A nanobody against the helical surface of FlgN

The surface this nanobody covers is a set of helices on the putative flagellar protein FlgN from Heliorestis, where nonpolar side chains lie among glutamines, serines and positive charges. All structures and binding outcomes here come from computation, not experiment.

The target sequence: MMKNFEIAPSIASEQGNAREDLFKRLQSVMKMQCQIFKGLSSLAKSKEKALVEANIQEIKKLTEAENMLITQSGQVESLRQKVTEELLLHLGASTEQQQTVSEMLPYLPEPWRPQLLELVEDLQNSIDLLCKQNETNSQLIHQSLEFCQHFHELLRDVGDEEFTYSPHQSPRNAPVESSRRANIFNKKI

The starting nanobody: QVKLQESGGGLVQPGESLTLSCAVSVRISRDSSMGWYRQAPGKQREMVASISSDGDTIYLDSVKGRFTVSRDNTKNTVKLQMNSLKPEDTAIYYCNAQRLVGGIFHLYWGQGTQVTVSS

Co-folded model of the target and the binder:
């Protein structure tokens, strides 16, 4: 009877559309992850300013926004992993030891490789910027903790109630100890 | 100043549909993404759907194929079409907008709208 050719092009076109759709989904997920890391970098930079100024309310606000972006990043990463796995299966690649984007690149058709590499570069740059800003903020926080430890050691055995937090106050949730000490370290030379 | 207001929530039976709408008070630039989060009692808020300024969409796996997010930049609205609703979709749904302008990140939330799917 007839002909594989008329049926085969329809089947091949459907499989090609599925692969292209999966790659477009991967691009979308990676673009979203880039935007999340750029947002986190912006929040971390604003947090540096708030730490320097000992602005407790701003630190709390920024931390809440950071936590939401971190949660969103986890959801996006889960989606990326699933889309990557499905795409590799459609490309005939083994997924047992394919853990990085670099390991996936040899399986991609030519037009997709440079598109994915551009997203990887953007993502890497966004992560590097965030890491540098977080290191700065960690140093500011660490200096404040060293100051607190110094005075806690100096005041050893004076009275534990001095450091007892009252639970009756409104839950502003600012790390009061850290914020107060951050204000102090701006003046220390 | 950006304000987000959700509408379209309600009580429905399993398998029915709802359309959520979110009105945004100012134009959102092409550097913004919009979407929907939900929070069920006793659970953390989770992303349901997101749509970028370029129209790229991302969905929570459990809603993929049932929910569709769309945006109309002319009317400054984002919508969530929810089909084949299930009791586990019961939650408060929040509209969300995120934008990065001049290197400054802005995050906006609506007040939420209740969606209840009776069991």
């Amino acid at each position: 009877m007839m002909k594989n050719f008329e049926i085969a092009p329809s089947i091949a076109s459907e499989q090609g559309n599925a692969r292209e759709d999966l790659f477009k989904r991967l691009q979308s997920v990676m673009k979203m992850q880039c935007q999340i890391f750029k947002g986190l970098s912006s929040l971390a930079k604003s947090k540096e300013k708030a730490l320097v100024e000992a602005n407790i309310q701003e630190i709390k606000k920024l931390t809440e926004a950071e936590n939401m972006l971190i949660t969103q990043s986890g959801q996006v990463e889960s989606l990326r992993q699933k889309v990557t796995e499905e795409l590799l299966l459609h490309l005939g690649a083994s997924t047992e030891q394919q853990q990085t984007v670099s390991e996936m690149l040899p399986y991609l058709p030519e037009p997709w490789r440079p598109q994915l590499l551009e997203l990887v570069e953007d993502l890497q740059n966004s992560i590097d910027l965030l890491c540098k800003q977080n290191e700065t903020n960690s140093q500011l926080i660490h200096q404040s903790l060293e100051f607190c430890q110094h005075f806690h050691e100096l005041l050893r055995d004076v009275g534990d109630e001095e450091f007892t937090y009252s639970p009756h106050q409104s839950p502003r949730n600012a790390p009061v100890e850290s914020s107060r000490r951050a204000n102090i370290f701006n003046k220390k030379i | 100043q950006v304000k987000l207001q959700e509408s379209g929530g309600g009580l429905v039976q399993p398998g029915e549909s709802l359309t959520l709408s979110c009105a945004v008070s100012v134009r959102i630039s092409r550097d913004s993404s919009m979407g929907w989060y939900r929070q069920a009692p006793g659970k953390q808020r989770e992303m349901v759907a997101s749509i970028s300024s370029d129209g790229d969409t991302i969905y929570l796996d459990s809603v993929k194929g049932r929910f569709t997010v769309s945006r109309d930049n002319t009317k400054n609205t984002v919508k969530l079409q929810m089909n084949s609703l299930k009791p586990e979709d019961t939650a408060i749904y929040y509209c969300n907008a995120q934008r990065l302008v001049g290197g400054i990140f802005h995050l906006y939330w609506g007040q939420g709208t209740q969606v209840t799917v009776s069991s």

Numbering is sequential along each chain, with no antibody scheme. Initially, the nanobody's CDR2 lies over the target's Ser28 to Met32, CDR3 reaches Lys38 to Leu43 and Leu69, and the framework meets Met68, Gln72, Gln75 and Lys82. Every change is in the nanobody, and each mutant is made from and compared with the running best, at first the starting design.

What happens with asparagine in place of both Gln98 and Gly103 in CDR3?

Prediction: The pair is expected to reduce affinity. Gln98 hydrogen-bonds to the target's Gln72, which the shorter asparagine only grazes. Position 103 keeps its backbone hydrogen bond to the target's Ser42, so lost reach at 98 is the likelier cause.

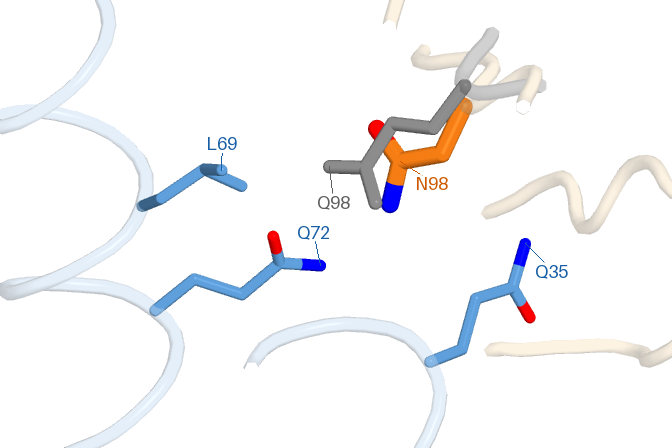
Asparagine in place of Gln98 near the target's Gln35, Leu69 and Gln72, with the old side chain gray, the new orange and target residues blue. Dashes in these pictures mark polar contacts in a single prediction; some don't hold up in repeat predictions, and the text doesn't count them.

What about tyrosine in place of Ser50 in CDR2, with glutamine in place of Ile104 in CDR3?

Prediction: Expected affinity is about the same. Tyrosine rests against the target's Met32 as serine does, and position 104 stays marginal. Framework Met47 gains packing on the target's Gln75, but the starting design remains the running best.

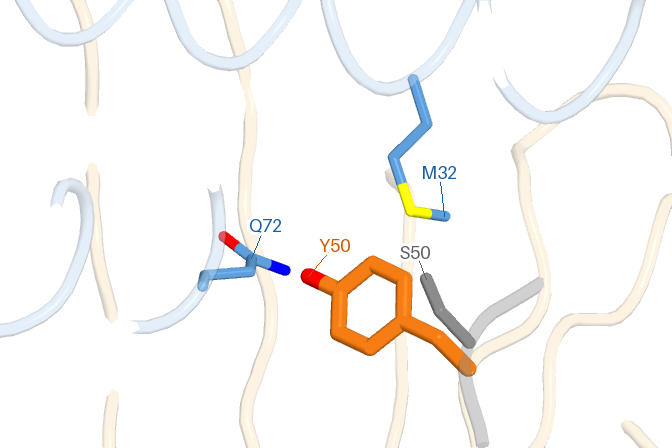
Tyrosine in place of Ser50, with the target's Met32 and Gln72.

Suppose we put leucine in place of Ile58 in CDR2 and arginine in place of Phe105 in CDR3?

Prediction: The predicted effect is strongly negative, and the complex cannot be modelled reliably. Ile58 normally covers the target's Ser28, Val29, Met32 and Leu79, and Phe105 covers Gly39, Leu43 and Leu69. Burying a charge among leucines is probably costly, though reshaping position 58 may contribute.

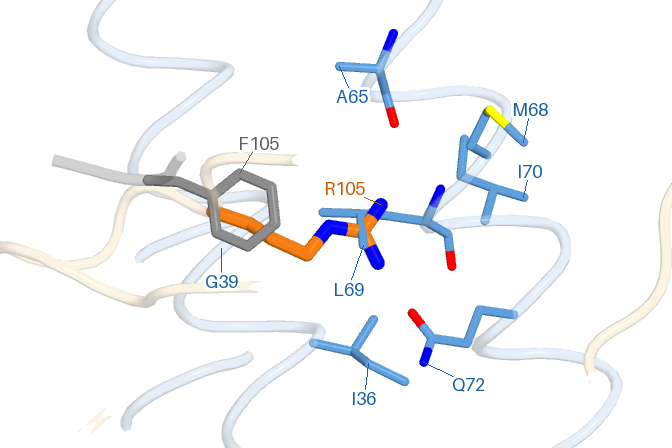
Arginine in place of Phe105, overlaid on the earlier pose near the target's Gly39, Met68 and Leu69.

How does aspartate in place of Ser52 in CDR2 fare, with glycine in place of Leu107 in CDR3?

Prediction: This mutant is expected to enhance affinity and becomes the running best. Ser52 has no lasting contact, whereas aspartate forms a salt bridge with the target's Lys31, as the nanobody's Asp54 now does too. Charge pairing plausibly outweighs Leu107's lost packing on the target's Ala65.

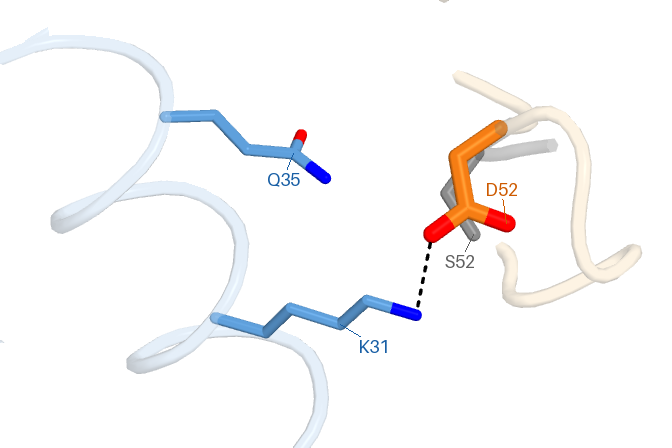
Aspartate in place of Ser52, with the target's Lys31 and Gln35.

What follows from arginine in place of Leu100 and aspartate in place of Phe105, both in CDR3?

Prediction: Expected affinity falls sharply, and no trustworthy pose emerges. Leu100 packs against the target's Lys38, which could repel arginine, while aspartate brings a charge to the ring's nonpolar site. Either could be responsible.

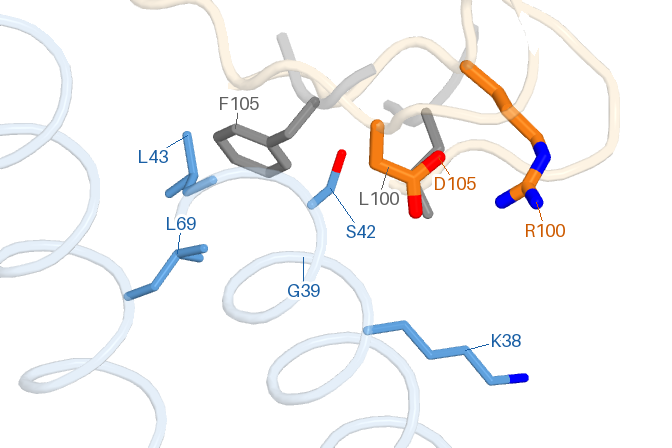
Arginine in place of Leu100 and aspartate in place of Phe105, near the target's Lys38, Leu43 and Leu69.

In CDR1, what do phenylalanine in place of Ser29 and asparagine in place of Ser33 do?

Prediction: The predicted effect is positive, and both changes enter the running best. Neither serine holds a steady contact, nor does Phe29, but Asn33 hydrogen-bonds to the target's Gln35. Amides pair readily, though an indirect effect of Phe29 cannot be excluded.

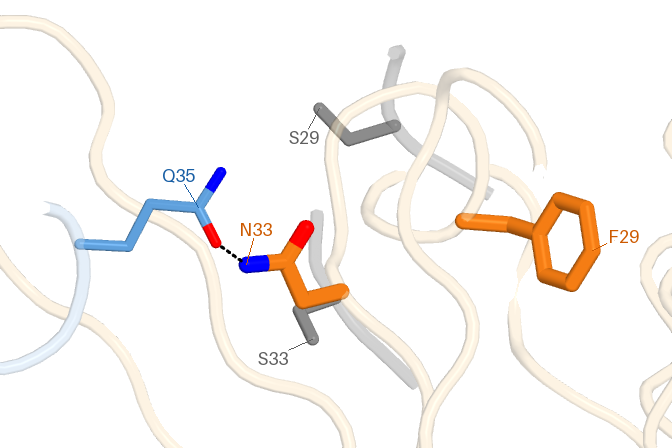
Phenylalanine in place of Ser29 and asparagine in place of Ser33, with the target's Gln35.

And glycine in place of Asp52, with lysine in place of Leu100?

Prediction: The mutant is expected to reduce affinity greatly, and its placement is uncertain. Glycine cannot form aspartate's salt bridge to the target's Lys31, and lysine puts a like charge beside the target's Lys38. Both plausibly hurt.

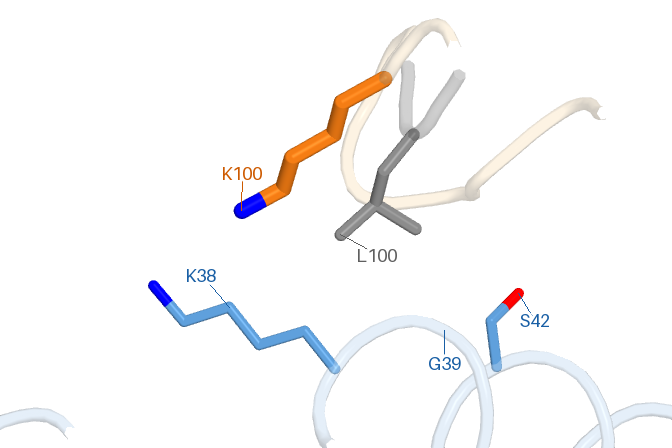
Lysine in place of Leu100, with the target's Lys38, Gly39 and Ser42.

What of glutamate in place of Asp54 in CDR2 and leucine in place of Gln98?

Prediction: Here the predicted effect is strongly negative. Glutamate preserves the salt bridge to the target's Lys31. Leucine gives up the hydrogen bond to the target's Gln72 and makes a backbone one to Gln35. That suggests the amide matters, but the contacts hardly explain so large a drop.

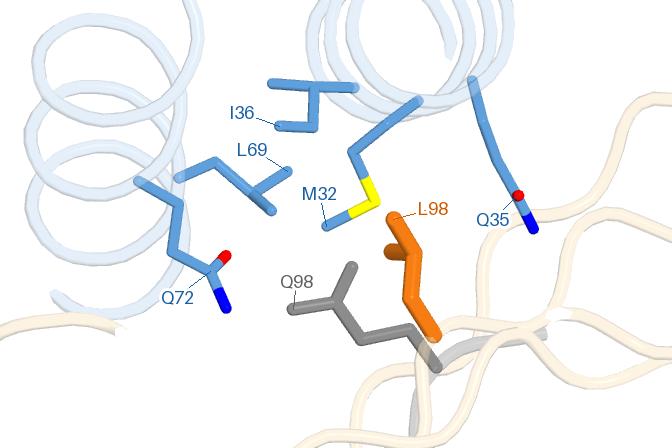
Leucine in place of Gln98, with the target's Met32, Gln35, Leu69 and Gln72.

Where does serine in place of Asn33 lead, together with isoleucine in place of Leu100?

Prediction: Expected affinity barely moves, so the running best stands. Isoleucine packs on the target's Lys38 as leucine does. Serine only brushes the target's Gln35 and Phe105 loses a backbone hydrogen bond to its Ser42, while framework Tyr37 gains packing on its Gln72. Neither lost bond seems essential.

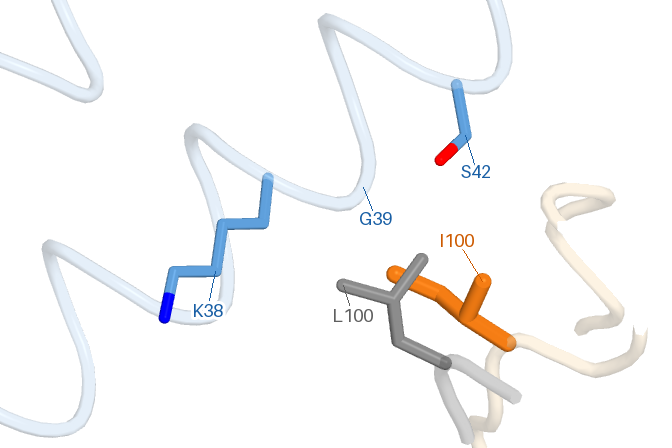
Isoleucine in place of Leu100, with the target's Lys38, Gly39 and Ser42.

What if we have proline in place of Asp52 and threonine in place of Gly103?

Prediction: Together they are expected to reduce affinity. The salt bridge to the target's Lys31 disappears at 52, and also at Asp54 and Asp56, perhaps because proline reshapes the loop. Threonine retains the backbone bond to the target's Ser42, pointing to CDR2 as the likelier problem.

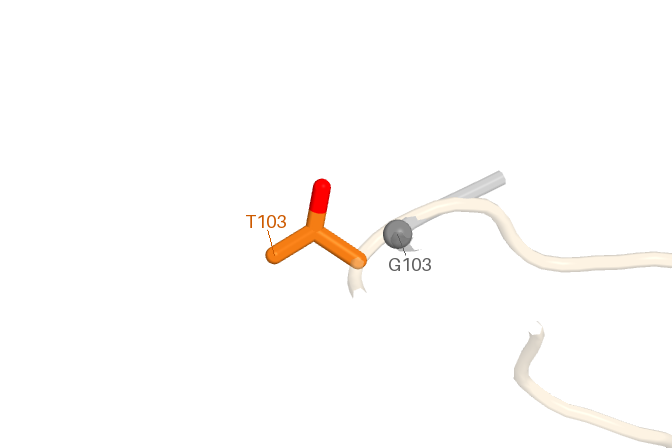
Threonine in place of Gly103, with no target residue near enough to draw.

How about valine in place of Ile58 and isoleucine in place of Leu100?

Prediction: The predicted effect is positive, making this the running best. Valine still covers the target's Ser28, Val29 and Met32, and isoleucine its Lys38. Asp52 gains a hydrogen bond to the target's Gln35, while Phe105 loses its backbone bond to Ser42. Since Ile100 also appears in an earlier neutral mutant, the smaller valine may be what helps, though that mutant also carries Ser33.

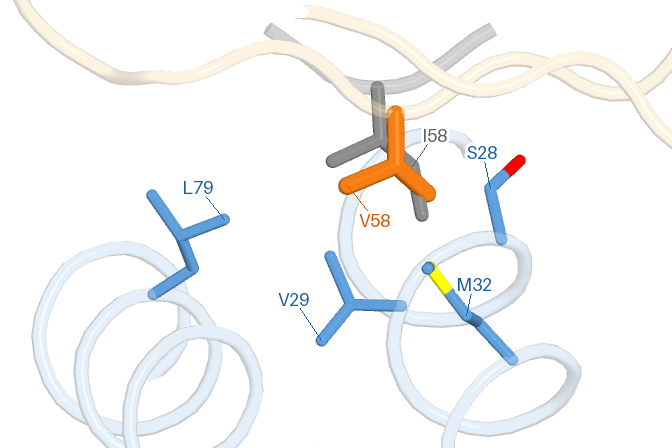
Valine in place of Ile58, with the target's Ser28, Val29, Met32 and Leu79.

Within CDR3, what comes of glycine in place of Asn96 and glutamate in place of Gly103?

Prediction: The predicted effect is neutral, and neither change is kept. Glycine drops a faint contact with the target's Met68. Glutamate keeps the backbone bond to the target's Ser42 and adds a salt bridge to its Lys45, while Phe105 regains its Ser42 bond. Extra contacts need not mean higher predicted affinity.

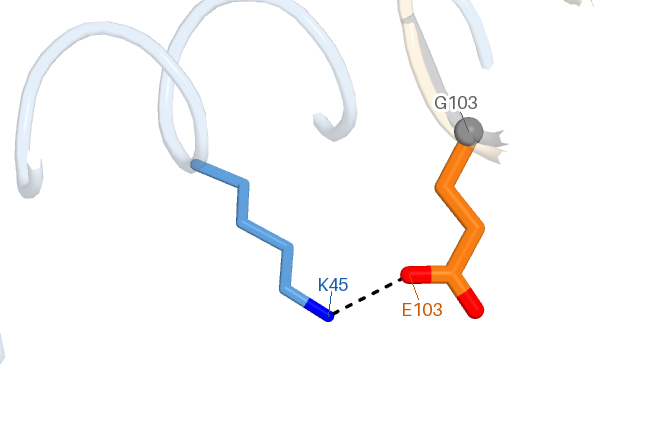
Glutamate in place of Gly103, with the target's Lys45.

What would lysine in place of Val58 and valine in place of Tyr59 do to CDR2?

Prediction: A large loss of affinity is expected, with no dependable pose. Lysine brings a charge to valine's site on the target's Val29 and Met32, probably a poor match. Tyr59 scarcely reaches the target's Leu79, but it might support the nanobody's own structure.

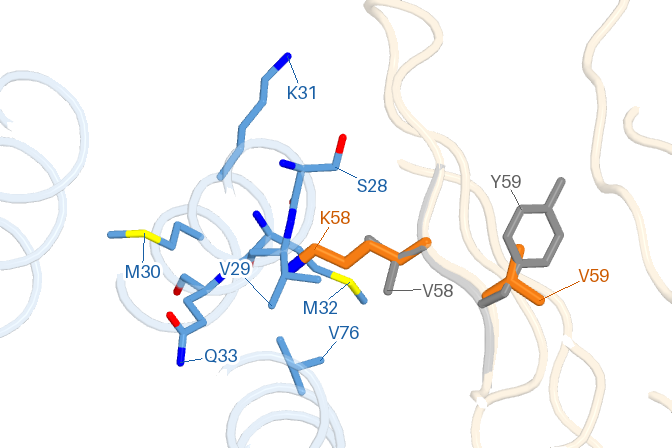
Lysine in place of Val58 and valine in place of Tyr59, overlaid on the earlier pose near the target's Ser28, Val29 and Met32.

What results from serine in place of Asn33 and phenylalanine in place of Asp52?

Prediction: Affinity is expected to stay level, leaving the running best as it is. Serine now maintains the hydrogen bond to the target's Gln35. Phenylalanine trades aspartate's polar bonds for packing on the target's Lys31, Met32 and Gln35, which apparently compensates.

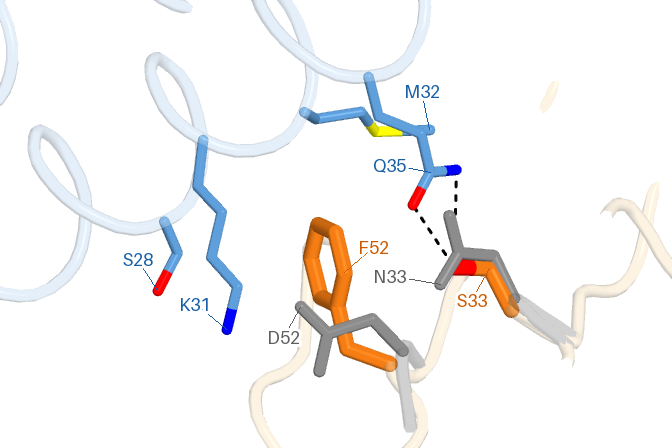
Phenylalanine in place of Asp52 and serine in place of Asn33, with the target's Lys31, Met32 and Gln35.

And glutamine in place of Asn33, with leucine in place of Ser50?

Prediction: This combination is expected to reduce affinity. The longer amide loses the hydrogen bond to the target's Gln35. Leucine packs on the target's Met32 and Gln72, and Asp52 gains contact with Met32 as Met47 loses it. The enlarged pair may fit awkwardly, although bulk alone is a doubtful explanation given the earlier tyrosine at 50.

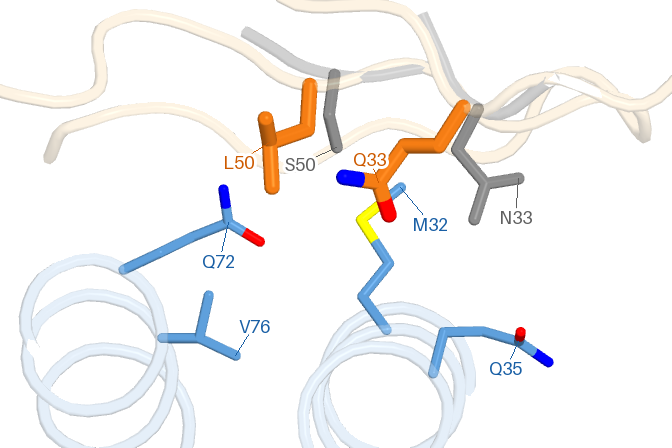
Leucine in place of Ser50 and glutamine in place of Asn33, with the target's Met32, Gln35 and Gln72.

What happens with leucine in place of both Gln98 and Phe105?

Prediction: The predicted effect is negative. Leu98 cannot make glutamine's hydrogen bond to the target's Gln72, and Leu105 covers the target's Gly39 and Leu43 but no longer Leu69. Both losses plausibly count.

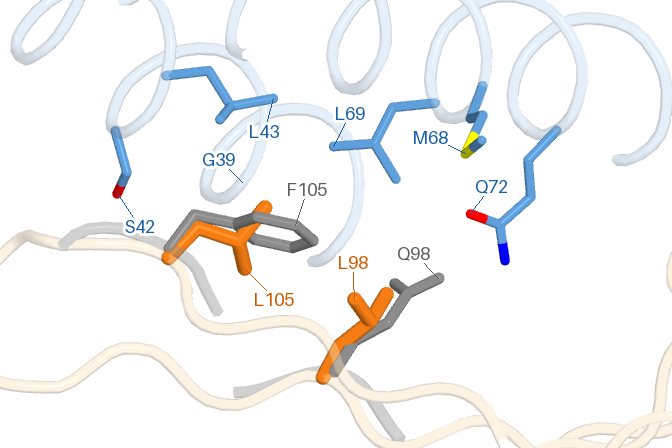
Leucine in place of Gln98 and Phe105, with the target's Gly39, Leu43, Leu69 and Gln72.

The best design overall carries Phe29, Asn33, Asp52, Val58, Ile100 and Gly107. Its modelled interface is confident, and its predicted affinity is far above that of the start.

Its sequence: QVKLQESGGGLVQPGESLTLSCAVSVRIFRDSNMGWYRQAPGKQREMVASIDSDGDTVYLDSVKGRFTVSRDNTKNTVKLQMNSLKPEDTAIYYCNAQRIVGGIFHGYWGQGTQVTVSS

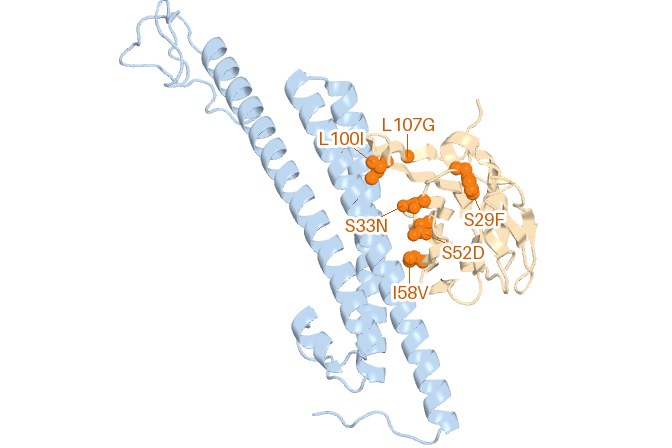
The final complex, with the target pale blue, the nanobody pale orange and side chains that differ from the start as orange spheres.

So what does this target want? Because changes come in pairs, single positions are judged by inference. The predictions favor aspartates at nanobody positions 52, 54 and 56 around the target's Lys31, with phenylalanine a workable alternative at 52. They favor a compact nonpolar side chain at 58 against the target's Val29 and Met32, leucine or isoleucine at 100 against Lys38, and phenylalanine at 105 spanning Gly39, Leu43 and Leu69.

They also favor glutamine at 98 for the target's Gln72, and asparagine or serine at 33 for its Gln35. Framework Tyr37, Met47, Asp61 and Trp109 complete the interface, though none is varied here. The predictions weigh against charges at 58 or 105, positive charge at 100, glycine or proline at 52, and a shorter or nonpolar side chain at 98.